Biochemist: A phenylalanine on the target, a DUF1416 domain-containing protein from Actinomycetes, lies against the first helix of a 91-residue minibinder.

The target is: MTDGCGAPQQTAVAADEDTNGQVVVAGKVTGGDGPLGGAYVRLLNADGEFAGEVQASPEGDFRFYAAPGSWTVRALHRTGNGEASVSAEGPGVHQVAIAVA

The starting binder is: SKKFIMSEDVYEKFARFYQAVLDNGDLSDEEIIELFNEEFKDDLSEEDVKLLSKKLVEHLRSIEDDFGGSHFVIQREPIDGKGPHFIVAVN

Folding the sequences together gives this model.
Amino acid sequence: MTDGCGAPQQTAVAADEDTNGQVVVAGKVTGGDGPLGGAYVRLLNADGEFAGEVQASPEGDFRFYAAPGSWTVRALHRTGNGEASVSAEGPGVHQVAIAVA
Amino acid sequence: SKKFIMSEDVYEKFARFYQAVLDNGDLSDEEIIELFNEEFKDDLSEEDVKLLSKKLVEHLRSIEDDFGGSHFVIQREPIDGKGPHFIVAVN
């Protein structure tokens, strides 16, 4: 059911998805047993300042719309944390994988 | 479920407020609500300030306790193709 309210569901993003000119930082959170669902995923700018937060899908997928630039993505889960950085300078999908220890 | 669509300036204020609260684990629920009220009283309606501050505290405590389902999304989002919108959404 789609009611137009609330937080949008996170889904996987293909590397060649048409982003309508937007910069997208997207990826998957994994743990020791494969994809790790339900992690909180934070987007941090180049200065380390908070720029956004979503909850990854049950399959570990997340996406952010961001200004062009360098970004850090940090995953927080009760089993552990992880982070990865990506340079996302132009329109399109910039994939990043985050392993949680 | 509600979306709070914000101007870029208000969104950046919210993002900084959120980070400051995360960095200061000694704040009580009541202190967070009072600080949020003071910071956003000129940017958001009284109704939106009341709802959003309450949901913010609920979200922060959910993260601390057991990572129970979050009802909080803080991001840029292109809505209807007219460019990036700045959204705080609660469920």
């Amino acid at each position: 059911m789609t009611d137009g309210c609330g937080a949008p569901q996170q889904t996987a993003v293909a590397a060649d998805e048409d982003t309508n000119g937007q910069v997208v930082v997207a990826g998957k959170v994994t743990g020791g047993d494969g994809p790790l669902g339900g992690a909180y995923v934070r987007l941090l700018n180049a200065d380390g300042e908070f720029a956004g937060e979503v909850q990854a899908s049950p399959e570990g997928d997340f996406r952010f719309y961001a200004a062009p630039g360098s970004w850090t993505v940090r995953a927080l889960h009760r089993t552990g944390n992880g982070e990865a950085s990506v340079s996302a300078e132009g329109p399109g999908v910039h994939q990043v994988a985050i392993a949680v220890a | 479920s509600k979306k709070f669509i914000m101007s870029e300036d208000v969104y950046e204020k919210f993002a900084r407020f959120y980070q400051a609260v995360l960095d200061n684990g000694d704040l009580s629920d009541e202190e967070i609500i009072e600080l949020f009220n003071e910071e956003f009283k000129d940017d958001l309606s009284e109704e939106d300030v009341k709802l959003l501050s309450k949901k913010l505290v609920e979200h922060l405590r959910s993260i601390e306790d057991d990572f129970g389902g979050s009802h909080f999304v803080i991001q840029r989002e292109p809505i209807d193709g007219k460019g990036p919108h700045f959204i705080v959404a609660v469920n």

How do they meet?

Structural biologist: Every structure and binding effect here is computed, not measured. That phenylalanine is target F50. Nearby, binder strand 2 pairs with the backbone of target E53, while helix 3 and the following loop cover target Y40. All mutations are in the binder.

Biochemist: Categorise L22E, at a helix 1 leucine resting on target R42: affinity-enhancing, reducing or neutral?

Structural biologist: Neutral, by prediction, so the start remains the running best. E22 forms a salt bridge with target R42, apparently an even trade for the leucine's packing.

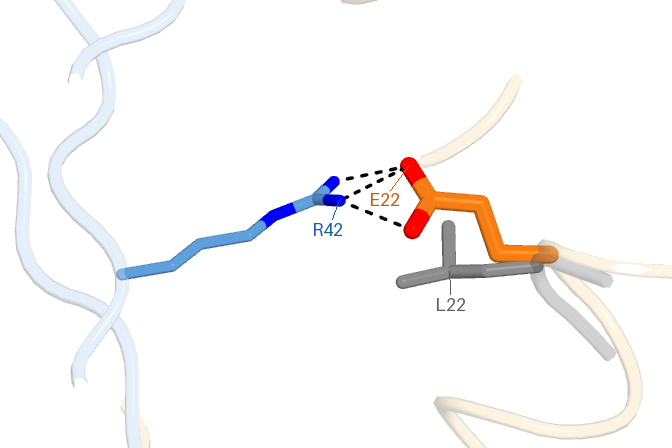
L22E beside target R42, with the old side chain gray, the new one orange and target residues blue. Throughout, dashed lines are the polar contacts of just the one model drawn; the discussion ignores those that don't recur across predictions.

Biochemist: Would you keep or drop a design with S1T, Y11R, I63V and R76E? On the target, S1 grazes C5 and G6, Y11 hydrogen-bonds to A51's backbone, I63 meets Y40, and R76 lies along Y65, A66 and A67.

Structural biologist: Drop it; predicted binding suffers badly. No reliable pose emerges. Disturbing several contacts together may be too much, but no single mutation can be blamed.

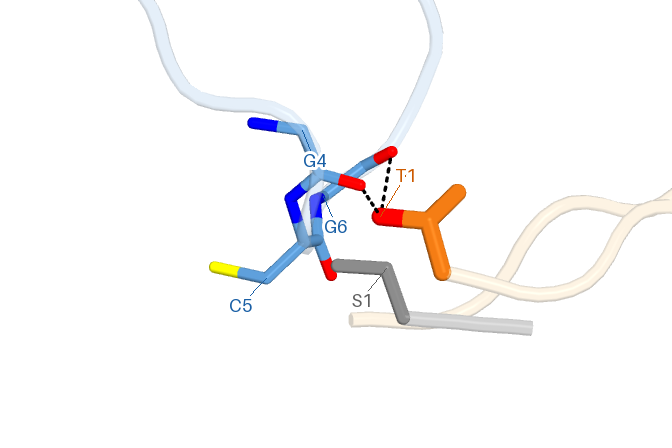
S1T with target G4, C5 and G6.

Biochemist: P84L changes a loop proline with no steady target contact. I claim it binds about as well as the running best. True or false?

Structural biologist: True, as modelled. L84 reaches target Q22 and Y65, but this extra contact seems to add little, and the mutation isn't kept.

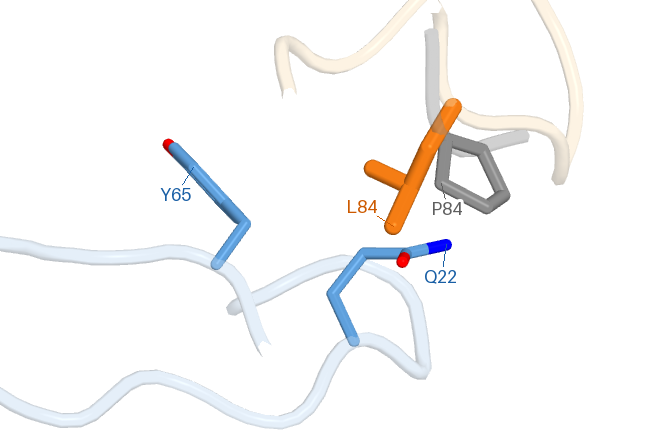
P84L with target Q22 and Y65.

Biochemist: Tell me whether F72Q gains or loses affinity. This strand 2 phenylalanine only brushes target E53.

Structural biologist: It loses predicted affinity, and the pose becomes uncertain. Target contacts don't explain that; perhaps the ring supports the binder's own fold.

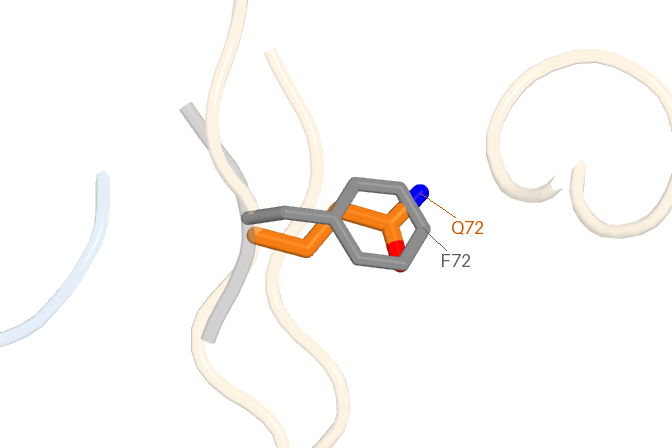
F72Q, with no target residue close enough to draw.

Biochemist: Categorise L22E, F67D, I74M and E77Q together. L22 touches target R42, and loop residue F67 covers target Y40, L76, H77 and R78. In strand 2, I74 sits on target F50 and G52, and E77 skims target Y65.

Structural biologist: Affinity-enhancing in the prediction, and all four enter the running best. E22 pairs with target R42, D67 has no stable contact, and Q77 grazes target P8. M74 retains the isoleucine's packing and its backbone bond to target E53, while binder H71 gains a hydrogen bond to target Q55. L22E alone is neutral, so the other mutations probably contribute, though none is isolated.

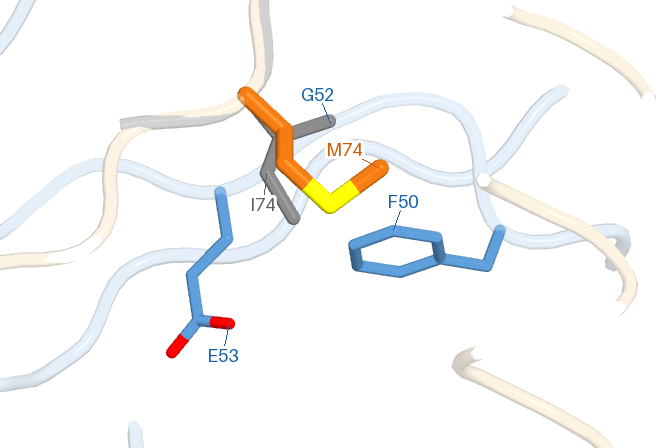
I74M with target F50, G52 and E53.

Biochemist: Keep or drop E22K, M74A, Q75R and P78I? E22 and M74 sit as you describe, Q75 lightly touches target P8, Q10, V54, R63 and F64, and loop residue P78 meets target Y65.

Structural biologist: Drop it; computed binding is far worse, with no dependable pose. Lysine may repel target R42, and alanine may leave a gap over target F50, but those effects can't be separated.

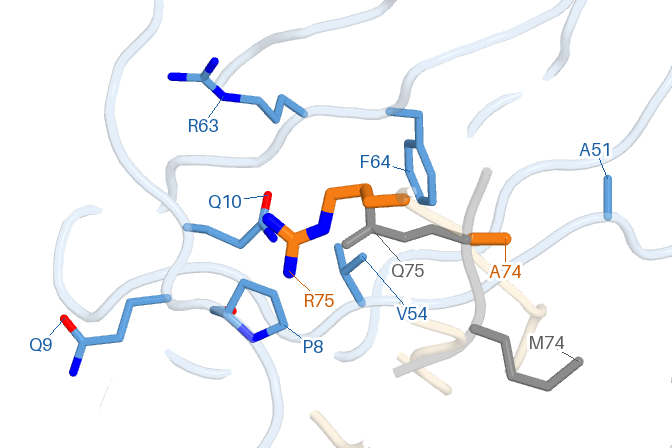
Q75R and M74A laid onto the earlier design's pose, with target P8, Q10, A51, V54, R63 and F64.

Biochemist: R76L replaces the strand 2 arginine lying along target Y65, A66 and A67. Claim: binding stays about equal.

Structural biologist: False; it's predicted to bind worse. L76 only skims target Y65 and A66. Leucine probably lacks the reach to lie across this patch.

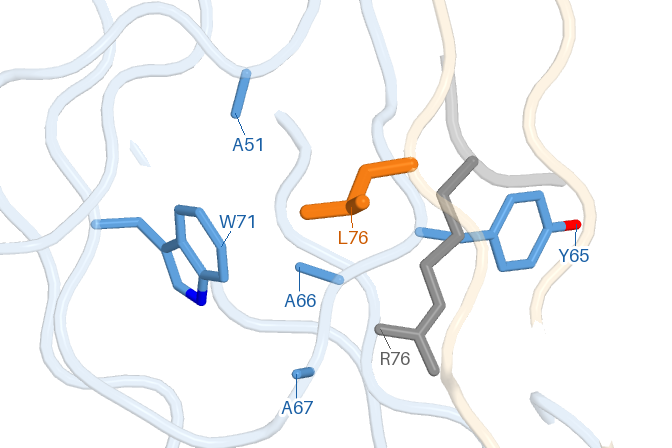
R76L with target A51, Y65, A66, A67 and W71.

Biochemist: Does M74L, at the methionine over target F50 and G52, gain or lose affinity?

Structural biologist: Neither; expected affinity is about unchanged, and M74 stays. Leucine preserves that packing and the backbone bond to target E53, suggesting that either sizeable hydrophobic side chain serves.

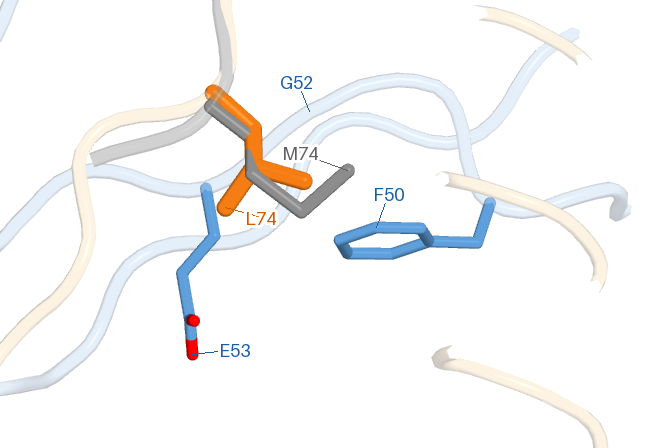
M74L with target F50, G52 and E53.

Biochemist: How would you categorise K3P, Y11R, R76I and A89T? K3 in strand 1 grazes target G6, Y11 holds target A51, R76 spans target Y65 to A67, and A89 in strand 3 touches target A7.

Structural biologist: Strongly affinity-reducing, by prediction, with no trustworthy pose. Proline removes a backbone hydrogen-bond donor and may disrupt the strand, and isoleucine may fall short as leucine does at 76. Individual effects remain unknown.

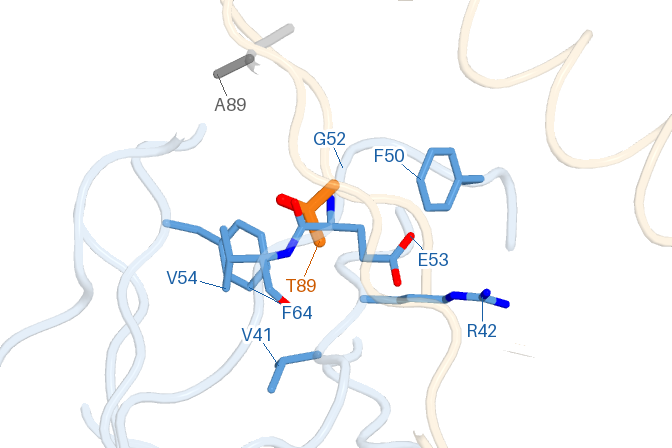
A89T laid onto the earlier design's pose, with target residues including R42, F50, E53 and V54.

Biochemist: Would you keep S1W, A15R, Y18L and Q19Y? S1 touches target C5, and the other three surround target F50 from helix 1. Y18 also hydrogen-bonds to target R42 and E53, and Q19 to target F50's backbone.

Structural biologist: Drop it; modelled binding suffers greatly. The binder can't be placed with confidence. Together, these mutations plausibly crowd target F50 and remove the hydrogen bonds around it.

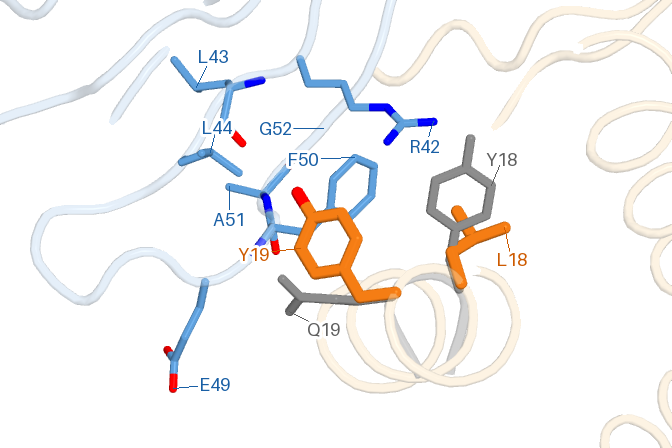
Q19Y and Y18L laid onto the earlier design's pose, with target residues including R42, E49 and F50.

Biochemist: Y11E replaces the helix 1 tyrosine that rests on target A51 and bonds to its backbone. True or false: it matches the running best?

Structural biologist: False; predicted binding is weaker. E11 makes no lasting target contact, probably because glutamate is shorter and, when charged, cannot donate a hydrogen bond as tyrosine's hydroxyl can.

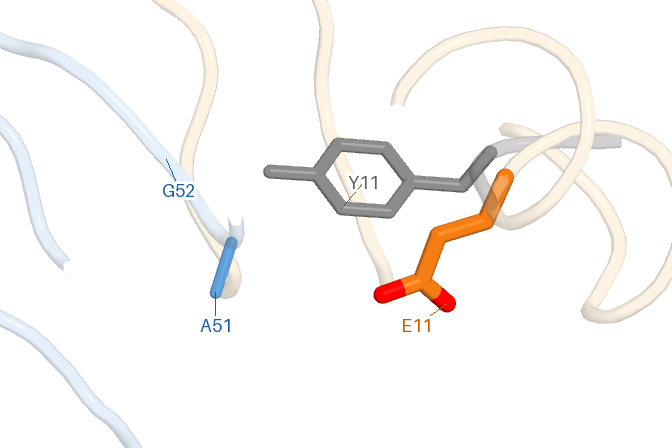
Y11E with target A51 and G52.

Biochemist: R76G removes the side chain covering target Y65, A66 and A67. Is affinity gained or lost?

Structural biologist: Lost, in the prediction. G76 hardly reaches target A51 and Y65, and the pose shifts. As with leucine, the likely cost is arginine's extended packing, and glycine may also loosen the strand.

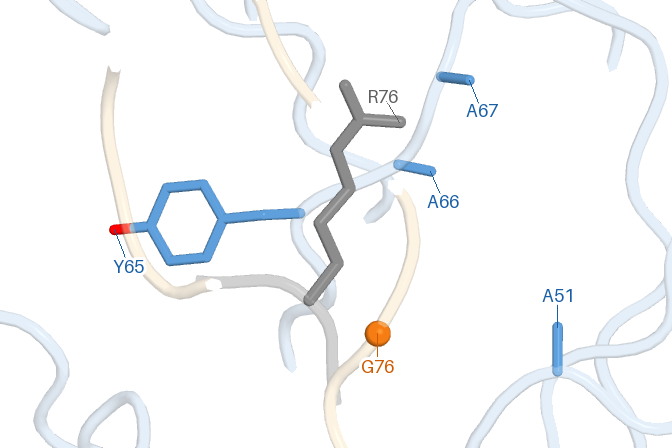
R76G with target A51, Y65, A66 and A67.

Biochemist: Categorise A15V, at the helix 1 alanine against target F50.

Structural biologist: Affinity-reducing, as computed. V15 still touches that ring, but binder Q19 loses its hydrogen bond to target F50's backbone, and binder Y11 its packing on target A51. The branched side chain may nudge the helix away.

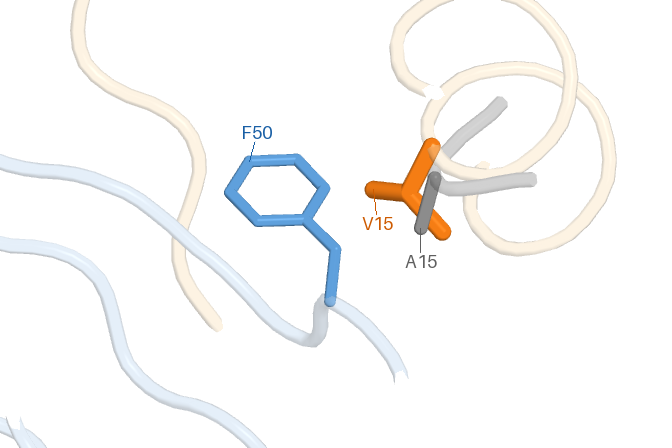
A15V with target F50.

Biochemist: H59K changes a helix 3 histidine leaning on target Y40. Keep it or drop it?

Structural biologist: Drop it; binding is expected to suffer. K59 retains that contact and forms a salt bridge with target E53, but sits near the positive target R42. Binder I63 also loses touch with target Y40. Repulsion and lost packing probably outweigh the bridge.

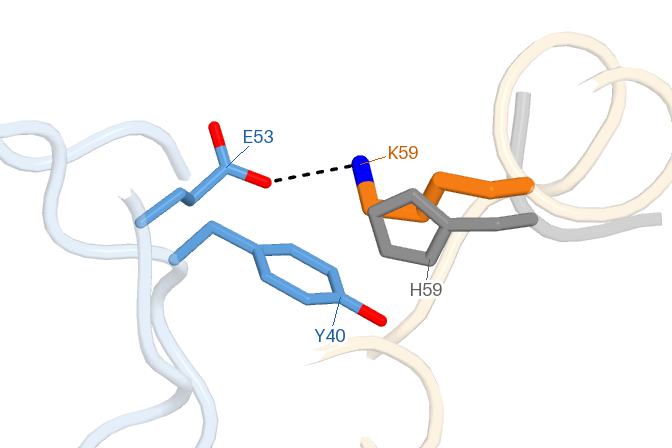
H59K with target Y40 and E53.

Biochemist: G68M adds a side chain where a loop glycine just brushes target Y40. Claim: it binds about as well as the running best.

Structural biologist: False; it's predicted to bind far better and becomes the running best. M68 nestles against target A39, Y40 and H77, and its backbone hydrogen-bonds to target Y40 and Q55. Binder Q19 also gains contacts with target G48 and E49. The flexible, nonpolar methionine seems to fill space that glycine leaves empty.

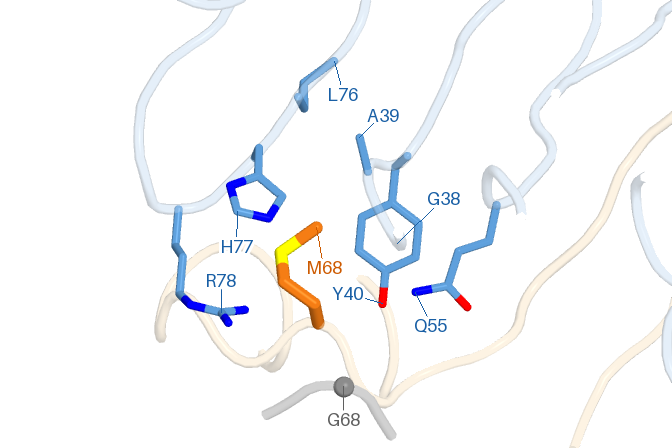
G68M with target residues including A39, Y40, Q55 and H77.

Biochemist: Tell me whether I63K gains or loses affinity. This helix 3 isoleucine lies against target Y40.

Structural biologist: It loses a great deal of predicted affinity. K63 still touches the ring and pairs with target E53, but approaches target R42. Binder Y18 loses its bond to that arginine, and binder M68 loses part of its hold. As with H59K, positive charge here seems to cost more than a salt bridge repays.

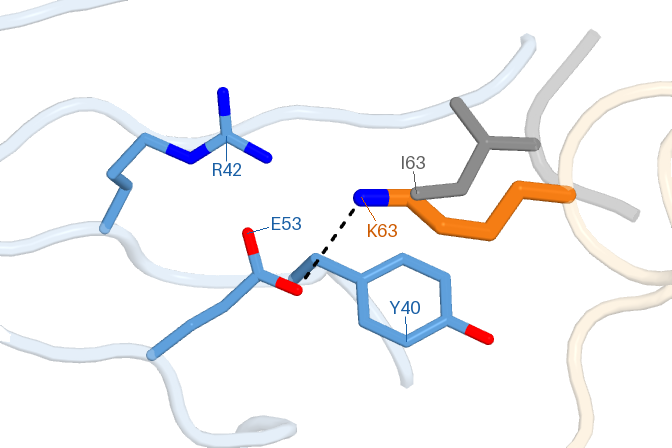
I63K with target Y40, R42 and E53.

Biochemist: Categorise E22L, P78I, I87T and A89S. E22 pairs with target R42 and P78 touches target Y65. In strand 3, I87 has no steady contact and A89 now only grazes target A7.

Structural biologist: Affinity-neutral, as modelled, so none is carried forward. L22 rests on target R42, I78 on target Q22 and Y65, and S89 on target A7. These positions look tolerant, although opposing effects could cancel.

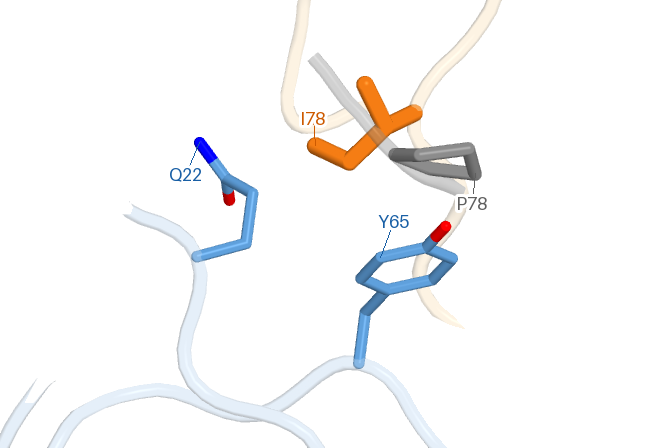
P78I with target Q22 and Y65.

Biochemist: Would you keep or drop V73T, at the strand 2 valine touching target A7 and V54?

Structural biologist: Keep it; predicted binding improves. T73 touches the same residues, and binder S1 gains a hydrogen bond to target C5's backbone. Threonine keeps valine's strand-friendly branching and adds a hydroxyl, but the local contacts don't explain the gain.

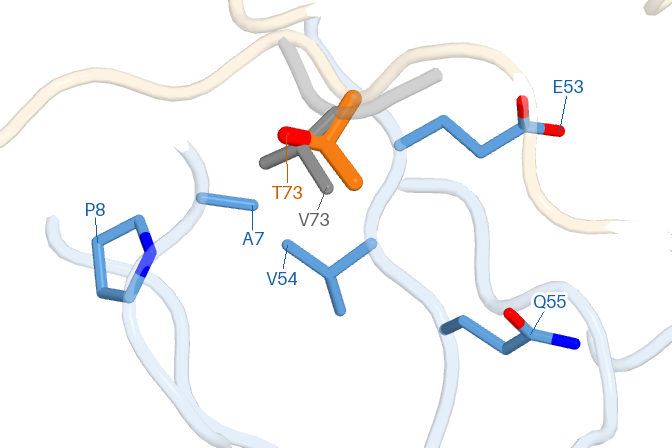
V73T with target A7, P8, E53, V54 and Q55.

Biochemist: Which design is best overall?

Structural biologist: That one, carrying L22E, F67D, G68M, V73T, I74M and E77Q. It is predicted to bind far better than the start, with a confidently modelled interface.

Its sequence is: SKKFIMSEDVYEKFARFYQAVEDNGDLSDEEIIELFNEEFKDDLSEEDVKLLSKKLVEHLRSIEDDDMGSHFTMQRQPIDGKGPHFIVAVN

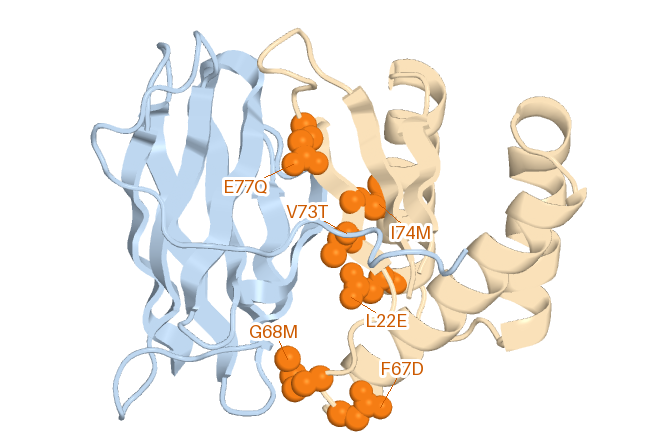
The whole final complex, with the target pale blue, the binder pale orange and side chains that differ from the start as orange spheres.

Biochemist: What does this target want from a binder?

Structural biologist: The predictions favor close packing around target F50 and Y40. Around the phenylalanine, that means a small binder residue at 15, hydrogen-bonding side chains like Y11, Y18 and Q19, and methionine or leucine at 74, where the backbones pair. Around the tyrosine, they favor binder H59 and I63, plus methionine at 68, the largest gain from a single mutation. Along binder strand 2, they prefer phenylalanine at 72, threonine at 73 and a long arginine at 76 reaching target Y65. Binder position 22 accepts leucine or glutamate.

They argue against extra bulk at 15, glutamate at 11, a shorter side chain at 76, and lysine at 59 or 63, where reaching target E53 also brings a positive charge close to target R42.